Point mutants of an antibody Fv directed at an azaphilone cluster protein L domain

Target sequence: MAEPVGLASGLLALATFALQSSITLYSTVQSFRDRPKRVRDLIDELEALSGVLGPLTETVSAVHTVDLSALDRPLLRCGHACAEFNQELMKCVSQSGGGLGRPFGGWAKLKYMGDDIDGFRRLLSGYKSTITIALTDANLRVCSATAETI

Starting Fv sequence: VH: EVQLVESGGGLVQPGRSLRLSCTASGFTFRDAFMSWVRQAPGKGLEWVAEIIRLVYEDHTEYAESVKGRFTISRDDSKSIVYLQMNSLRTEDTALYYCTRYRLSKRLPSGIYALYMDVWGKGTTVTVSS VL: DIQMTQSPSSVSASVGDRVTITCRASQSISYGLNWYQQKPGKAPKLLIYAASYLRSGVPSRFSGSGSGTDFTLTISSLQPEDFASYFCQQSLVPPFTFGGGTKVEME

Backbone model:
Amino acid sequence: MAEPVGLASGLLALATFALQSSITLYSTVQSFRDRPKRVRDLIDELEALSGVLGPLTETVSAVHTVDLSALDRPLLRCGHACAEFNQELMKCVSQSGGGLGRPFGGWAKLKYMGDDIDGFRRLLSGYKSTITIALTDANLRVCSATAETI
Amino acid sequence: EVQLVESGGGLVQPGRSLRLSCTASGFTFRDAFMSWVRQAPGKGLEWVAEIIRLVYEDHTEYAESVKGRFTISRDDSKSIVYLQMNSLRTEDTALYYCTRYRLSKRLPSGIYALYMDVWGKGTTVTVSS
Amino acid sequence: DIQMTQSPSSVSASVGDRVTITCRASQSISYGLNWYQQKPGKAPKLLIYAASYLRSGVPSRFSGSGSGTDFTLTISSLQPEDFASYFCQQSLVPPFTFGGGTKVEME
């Protein structure tokens, strides 16, 4: 009881960190003037991820009785993955004044990283699925507990 | 009411240390992203550091001008953010604000925004010989 | 670090004037830009977040626009309480750097 309460009270910060990190990356990727298919697919995945993480921050604020500790690691890893990938992308844009510039090394690296972009998108999809499943399981436990007390 | 109150400022000689405190009230502190922003006399605003308490660790970030010299920390049992400032320089002379980041609700465009919605009044640090 | 260049550094204006302040980022920050107002001796106050969204309670004479690297804050009809300093801030990647500020002062 004390352990789950302590972890539950820290979960909002984790969810917000993951959401903020994903929004930061989304904003970076959206800033590219040219958006080949792999980049557009990443944008779509980041939108979907925000669509899970956003409501999660609202749900965690409202629900205090359910152990959501299964979310701790996925949220932390998701947030760090987004922040780290953003750092790599920012290297590509640091030389691009006015959004039209393409620092040769930076933009070439981004285009050359095509498989890395697809791999990262799949990684995000995995975190999104894990978070969704854990939240669904927690909601089912809340519903079952409520039914038992009626 | 949401409030941030800084303290611990003062006059110190270069090379010395000082610790600032920021006491928070009126919101759930452990969930908050906290930051320090400073303003040199007659100058603009400079972001200094941030801290987020995660379940297993604290996430911290620092401005390059203070990295290695300043350490941000927090005591959630007291709702206090600290800024330990070591090896102070005359360039560190400023009014130091404590701030809270806020994440918006979903905007009509489908995005979420990060912004500093609460600021303290600041505490003055003067570093001079 | 992302550098934020704000211009002009000051503007003299009269009540009723249209005031335009610009902010340029050294690299794209998409819509990750906030605007703050600071009156003398006071802490900054948030006006606009995400480039164009007004904080609740901010008068509609304030508007923000732009994306990528070029952003604008506009005061459509300056009021006496609007004489202050204004700062932009990128909120995309730490360090969350500020522009140098624009002082709006009475003619």

The target is an azaphilone pigments biosynthesis cluster protein L N-terminal domain-containing protein from leotiomyceta. The site is almost entirely helical. It centres on the target helix from Ser9 to Ser31, which presents hydrophobic Leu12, Leu14, Phe17, Leu19 and Ile23 among polar Thr16, Gln20 and Thr24. Target Gly54 to Glu58 and Asp72 to His80 flank this helix. In the starting design, the heavy-chain CDRs cover most of the site, while light CDR-L3 meets target Thr24 and Ser27.

Antibody residues are labelled heavy or light and numbered sequentially along each chain, not by an antibody numbering scheme. All structures and binding effects described here are inferred by computation, not observed experimentally. Each mutant is made from, and compared with, the current lead, which is initially the starting design.

1. Heavy Arg30Ser, in CDR-H1, is predicted to bind better and becomes the current lead. The arginine lies against target Ser9 and hydrogen-bonds to it, whereas the serine only grazes target Ser9, Gly10 and Ala13. The contacts alone do not explain the gain. Possibly, confining a long, charged side chain here costs more than its hydrogen bond returns.

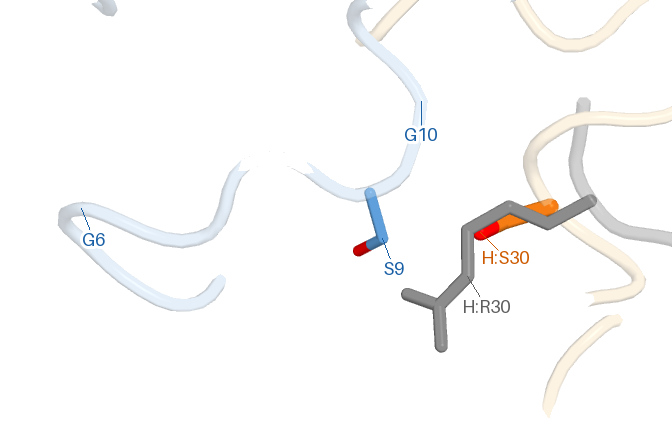
Heavy Arg30Ser beside target Gly6, Ser9 and Gly10, with the old side chain in gray, the new one in orange and target residues in blue. Only one of the repeated predictions is pictured each time, with dashes for its possible hydrogen bonds; a bond that most other predictions lack is treated as absent in the text.

2. Heavy Leu114Phe, in CDR-H3, leaves predicted affinity about the same and is not retained. The ring keeps the leucine's contact with target Gln20 and also reaches Thr16. The antibody shifts, gaining contacts at target Ala13 and Ser27 while giving up others at Leu12, Asp72 and Leu76. These changes appear to offset one another.

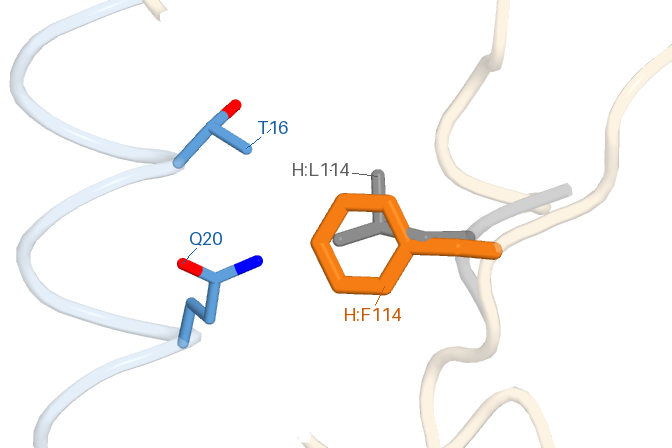
Heavy Leu114Phe with target Thr16 and Gln20.

3. Heavy Asp31Thr, in CDR-H1, is predicted to destabilize the complex greatly and is dropped. In the current lead, the aspartate rests against target Leu12 and hydrogen-bonds to the backbone of Gly10. Threonine does neither and touches target Ser9 instead, while heavy Val55 loses contact with target Asp72. A neutral, branched side chain seems unable to reproduce the aspartate's fit at this end of the helix.

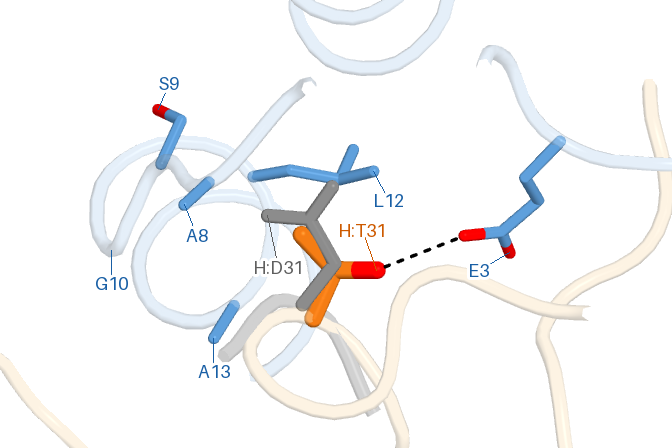
Heavy Asp31Thr with target Ser9, Gly10, Leu12 and their neighbours.

4. With heavy Leu103Met, in CDR-H3, predicted affinity is higher, and the mutation joins heavy Ser30 in the current lead. Leucine contacts target Thr16 and Thr57. Methionine keeps target Thr16 and exchanges Thr57 for Leu19 and Gln20. Its longer, unbranched side chain probably follows the central helix more closely, spanning adjacent turns while remaining hydrophobic.

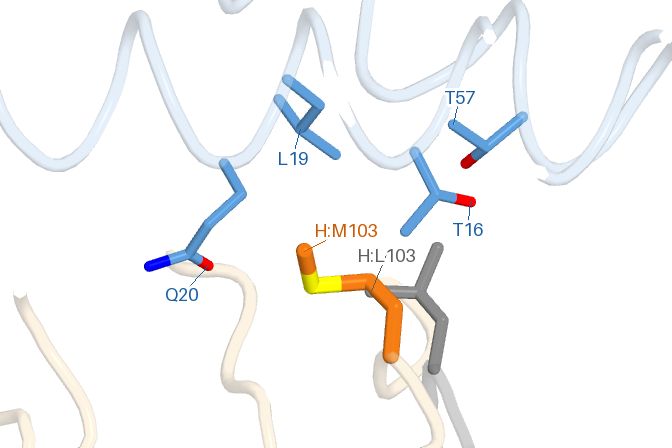
Heavy Leu103Met with target Thr16, Leu19, Gln20 and Thr57.

5. Heavy Val55Gly, in CDR-H2, comes out about level in the prediction, so valine stays. Valine sits against target Gly10, Leu14 and Asp72, whereas glycine only brushes Leu7 and Leu14. Contacts of heavy Tyr56 with target Asp72 and of light Gln27 with target Leu100 also disappear. Either this packing contributes little, or the backbone freedom of glycine compensates for its loss.

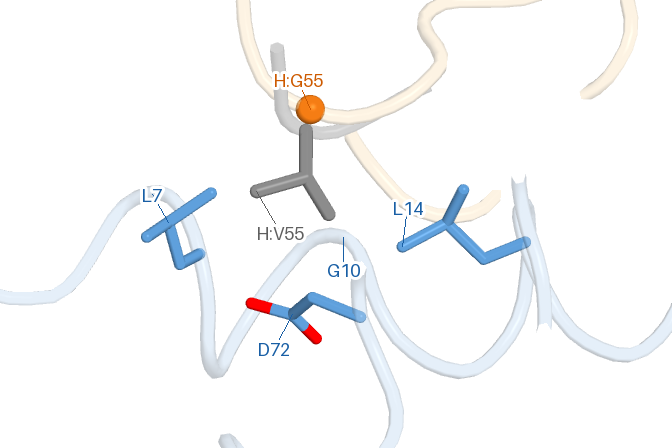
Heavy Val55Gly with target Leu7, Gly10, Leu14 and Asp72.

6. Heavy Leu114Ser is expected to bind about as well as the current lead and is not adopted. Unlike leucine, which meets target Gln20, serine makes no lasting contact. Heavy Tyr112 gains packing with target Ile23 but loses its hydrogen bond to target Glu58, and the light Leu92 backbone loses its bond to target Gln20. Together with mutant 2, this suggests that heavy position 114 tolerates very different sizes and polarities.

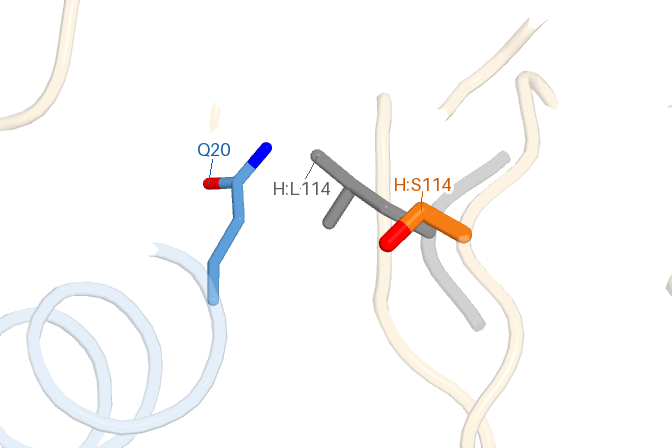
Heavy Leu114Ser with target Gln20.

7. Heavy Arg106His, in CDR-H3, is expected to be a much weaker binder and is discarded. Arginine makes only marginal contact with target Glu58, and histidine has no consistent target partner, so direct contacts do not account for a loss this large. Arginine may supply longer-range attraction to the glutamate, which a mostly neutral histidine would lack, or it may support the shape of the loop.

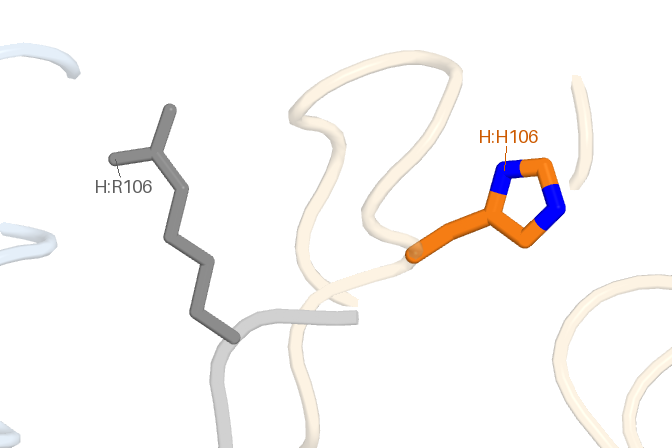
Heavy Arg106His, with the old binder superposed on the new pose and no target residue near enough to draw.

8. Heavy Tyr112His, in CDR-H3, is predicted to bind worse and is not kept. Both rings contact target Leu19 and Gly54, and histidine adds Ile23, but the tyrosine's hydrogen bond to target Glu58 is gone. Heavy Glu57 also loses its packing with target Leu76. Because mutant 6 loses the same hydrogen bond at no net cost, the smaller, more polar ring probably contributes to the decline.

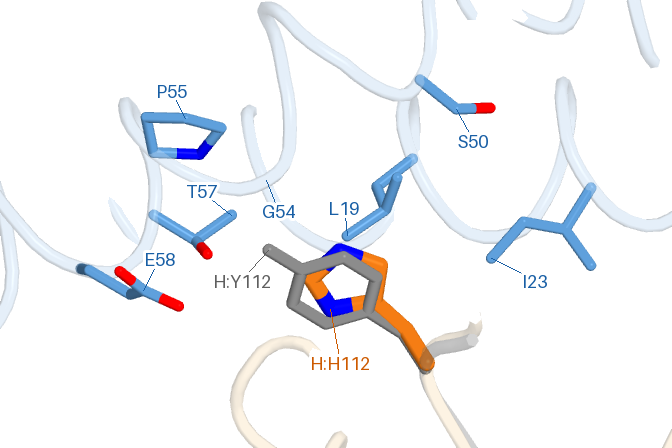
Heavy Tyr112His with target Leu19, Ile23, Gly54, Glu58 and nearby residues.

9. Heavy Asp31Trp comes out behind in the prediction, and aspartate is retained. Like threonine in mutant 3, tryptophan contacts target Ser9 in place of Leu12. Elsewhere, heavy Val55 parts from target Asp72, light Gln27 parts from target Leu100, and heavy Tyr112 no longer hydrogen-bonds to target Glu58. Since the smaller threonine is also unfavorable, the aspartate's particular shape or charge probably matters more than size alone.

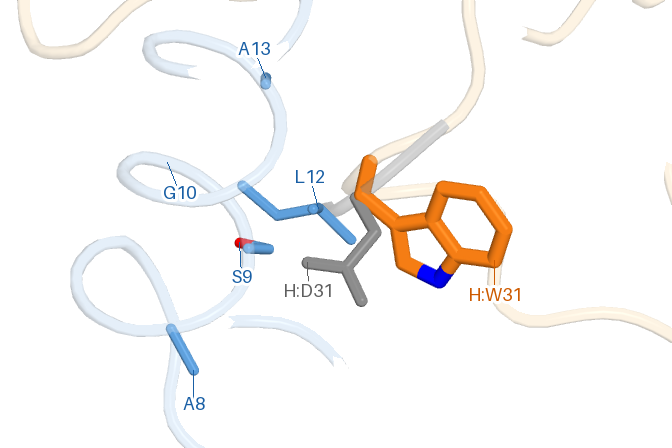
Heavy Asp31Trp with target Ala8, Ser9, Gly10, Leu12 and Ala13.

10. For heavy Arg53Asn, in CDR-H2, predicted affinity is far lower, and the current lead stands. The arginine only skims target Ala13, which does not explain the sensitivity. The mutant cannot be placed reliably on the target, so its contacts are unknown. One possibility is that arginine helps organize the loop that presents heavy Leu54 to target Leu14, Phe17 and Leu76.

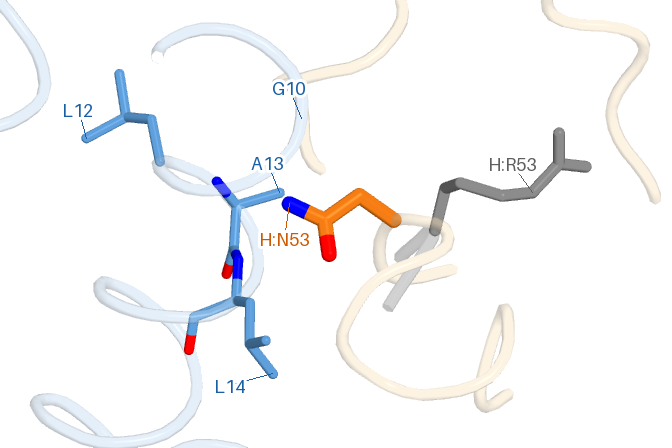
Heavy Arg53Asn, superposed on the earlier design's pose, with target Gly10, Leu12, Ala13 and Leu14.

11. Light Ser30Leu, in CDR-L1, makes little difference to predicted binding and is not carried forward. Serine scarcely reaches target Ser27, while leucine lies against both Tyr26 and Ser27. This added packing is near the edge of the site, where the leucine may remain too exposed to give a net benefit.

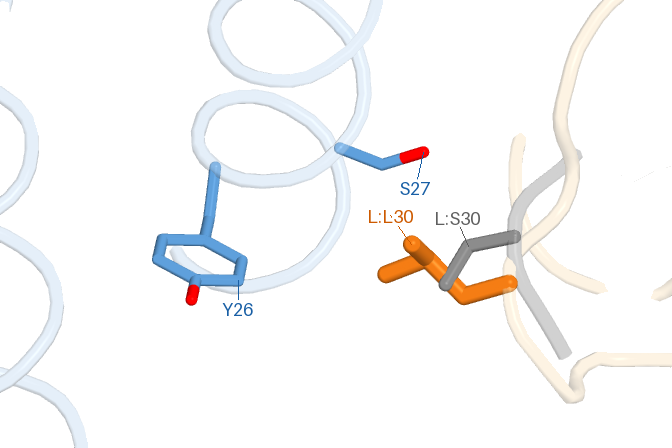
Light Ser30Leu with target Tyr26 and Ser27.

12. Heavy Tyr112Leu is predicted to bind far worse and is set aside. Leucine touches target Thr57 in place of the tyrosine's partners, Leu19, Gly54 and Glu58. The antibody moves, picking up contacts at target Ala13 and Ile23 but losing others at Leu12, Phe17 and Leu76. The order of tyrosine, then histidine, then leucine suggests that this position needs a flat aromatic ring between the helices and that hydrophobicity alone is insufficient.

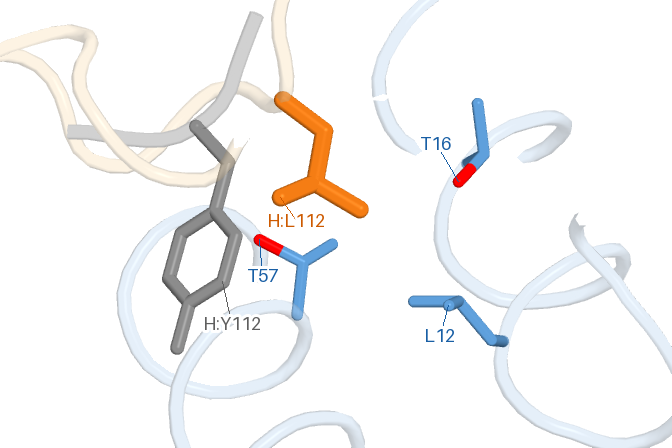
Heavy Tyr112Leu with target Leu12, Thr16 and Thr57, the old binder superposed on the new pose.

13. With heavy His59Tyr, in CDR-H2, the predicted stability of the complex is essentially unchanged, and histidine remains. Each side chain rests against target Phe17. Either ring appears adequate for this aromatic contact, and the tyrosine hydroxyl finds no new partner on the target.

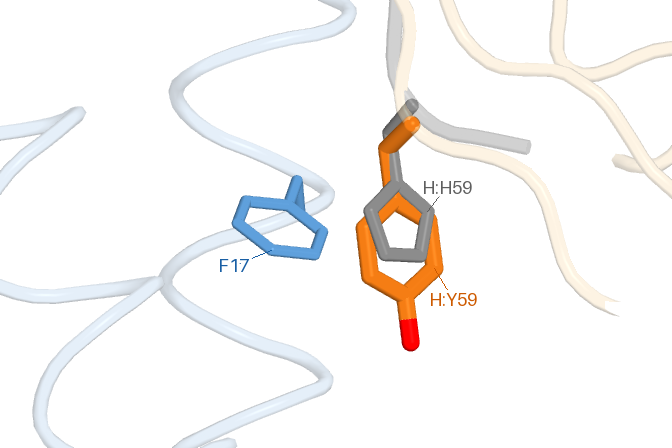
Heavy His59Tyr with target Phe17.

14. Heavy Ile52Trp, in CDR-H2, comes out far behind in the prediction and is dropped. Isoleucine makes glancing contact with target Ala13 and Phe17, while the tryptophan mutant has no dependable modelled binding arrangement. The bulky indole may crowd the helix or adjacent antibody residues, although no specific clash can be assigned.

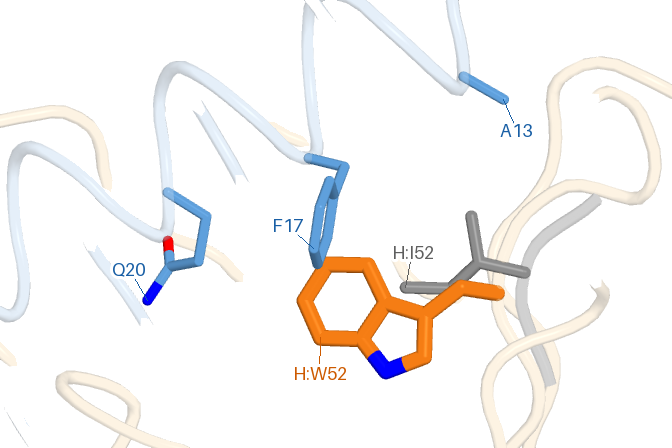
Heavy Ile52Trp, superposed on the earlier design's pose, with target Ala13, Phe17 and Gln20.

15. Light Leu92Tyr, in CDR-L3, is predicted to destabilize the complex severely and is not retained. Tyrosine preserves the backbone hydrogen bond to target Thr24 and the packing with Thr24 and Ser27, and it adds packing and hydrogen bonds at target Thr28. It loses the leucine's contact with target Ile23 and backbone bond to target Gln20. That bond is dispensable in mutant 6, so a poorer hydrophobic fit is the likelier cause, though the contacts do not fully explain the size of the loss.

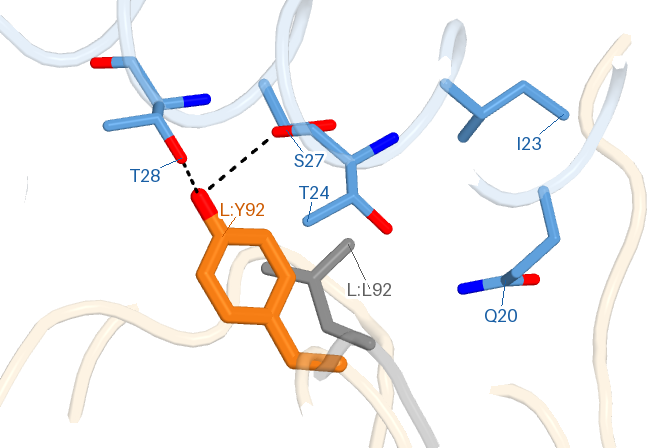
Light Leu92Tyr with target Gln20, Ile23, Thr24, Ser27 and Thr28.

16. Light Gly32Leu, in CDR-L1, is expected to be a stronger binder and becomes the current lead. Glycine has no persistent contact with the target, whereas leucine reaches target Ile23, and light Leu92 gives up its packing with target Ser27. Covering an aliphatic side chain on the central helix plausibly buries more hydrophobic surface than the peripheral leucine of mutant 11 does.

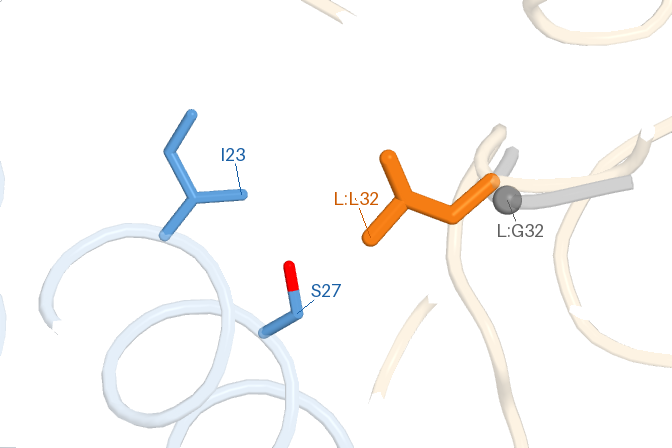
Light Gly32Leu with target Ile23 and Ser27.

17. With heavy Phe33Asn, in CDR-H1, predicted affinity is much lower, and phenylalanine is kept. Its ring lies across target Ala13, Thr16 and Phe17 in the middle of the site. The mutant's position on the target is too uncertain for contacts to be assigned. A small polar amide probably cannot replace this broad nonpolar surface.

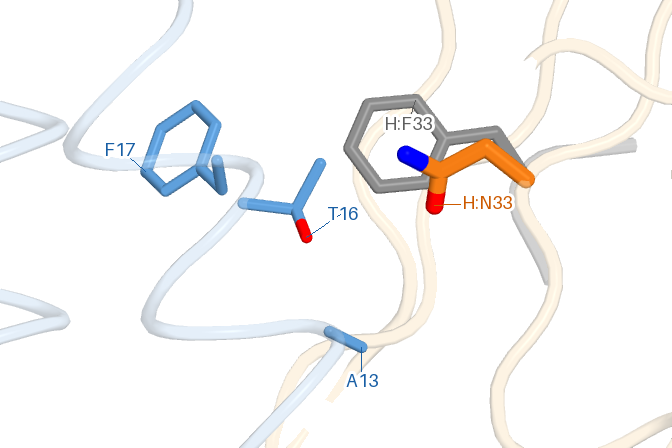
Heavy Phe33Asn with target Ala13, Thr16 and Phe17.

The best design of the series is heavy Arg30Ser + heavy Leu103Met + light Gly32Leu. It is predicted to bind far better than the starting design, and its interface is modelled with confidence.

Final Fv sequence: VH: EVQLVESGGGLVQPGRSLRLSCTASGFTFSDAFMSWVRQAPGKGLEWVAEIIRLVYEDHTEYAESVKGRFTISRDDSKSIVYLQMNSLRTEDTALYYCTRYRMSKRLPSGIYALYMDVWGKGTTVTVSS VL: DIQMTQSPSSVSASVGDRVTITCRASQSISYLLNWYQQKPGKAPKLLIYAASYLRSGVPSRFSGSGSGTDFTLTISSLQPEDFASYFCQQSLVPPFTFGGGTKVEME

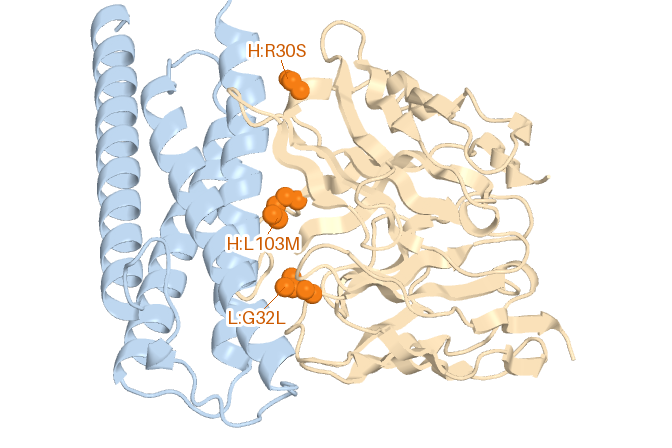
The whole final complex, with the target in pale blue, the antibody in pale orange and side chains that differ from the start as orange spheres.

Against this target, the predictions favor closely fitted nonpolar coverage of the central helix. Aromatic heavy Phe33 covers target Ala13, Thr16 and Phe17, flexible heavy Met103 follows target Thr16, Leu19 and Gln20, and aliphatic light Leu32 meets target Ile23. Tyrosine is preferred at heavy position 112, where it links target Leu19 to Gly54 and Glu58. Aspartate is preferred at heavy 31, beside target Leu12, and leucine at light 92, against target Thr24. Heavy Leu54 also lies on target Leu14, Phe17 and Leu76, and heavy Glu57 hydrogen-bonds to target His80, but neither is tested by mutation.

The predictions also favor serine over arginine at heavy 30, and keeping heavy Ile52, Arg53 and Arg106 despite their slight direct contact. Heavy 55, 59 and 114 and light 30 tolerate the substitutions tried, without gain. The changes to avoid are bulky aromatics at heavy 52 or light 92, threonine or tryptophan at heavy 31, and loss of the aromatic ring at heavy 33 or 112. Extra contacts or hydrogen bonds do not by themselves raise predicted affinity.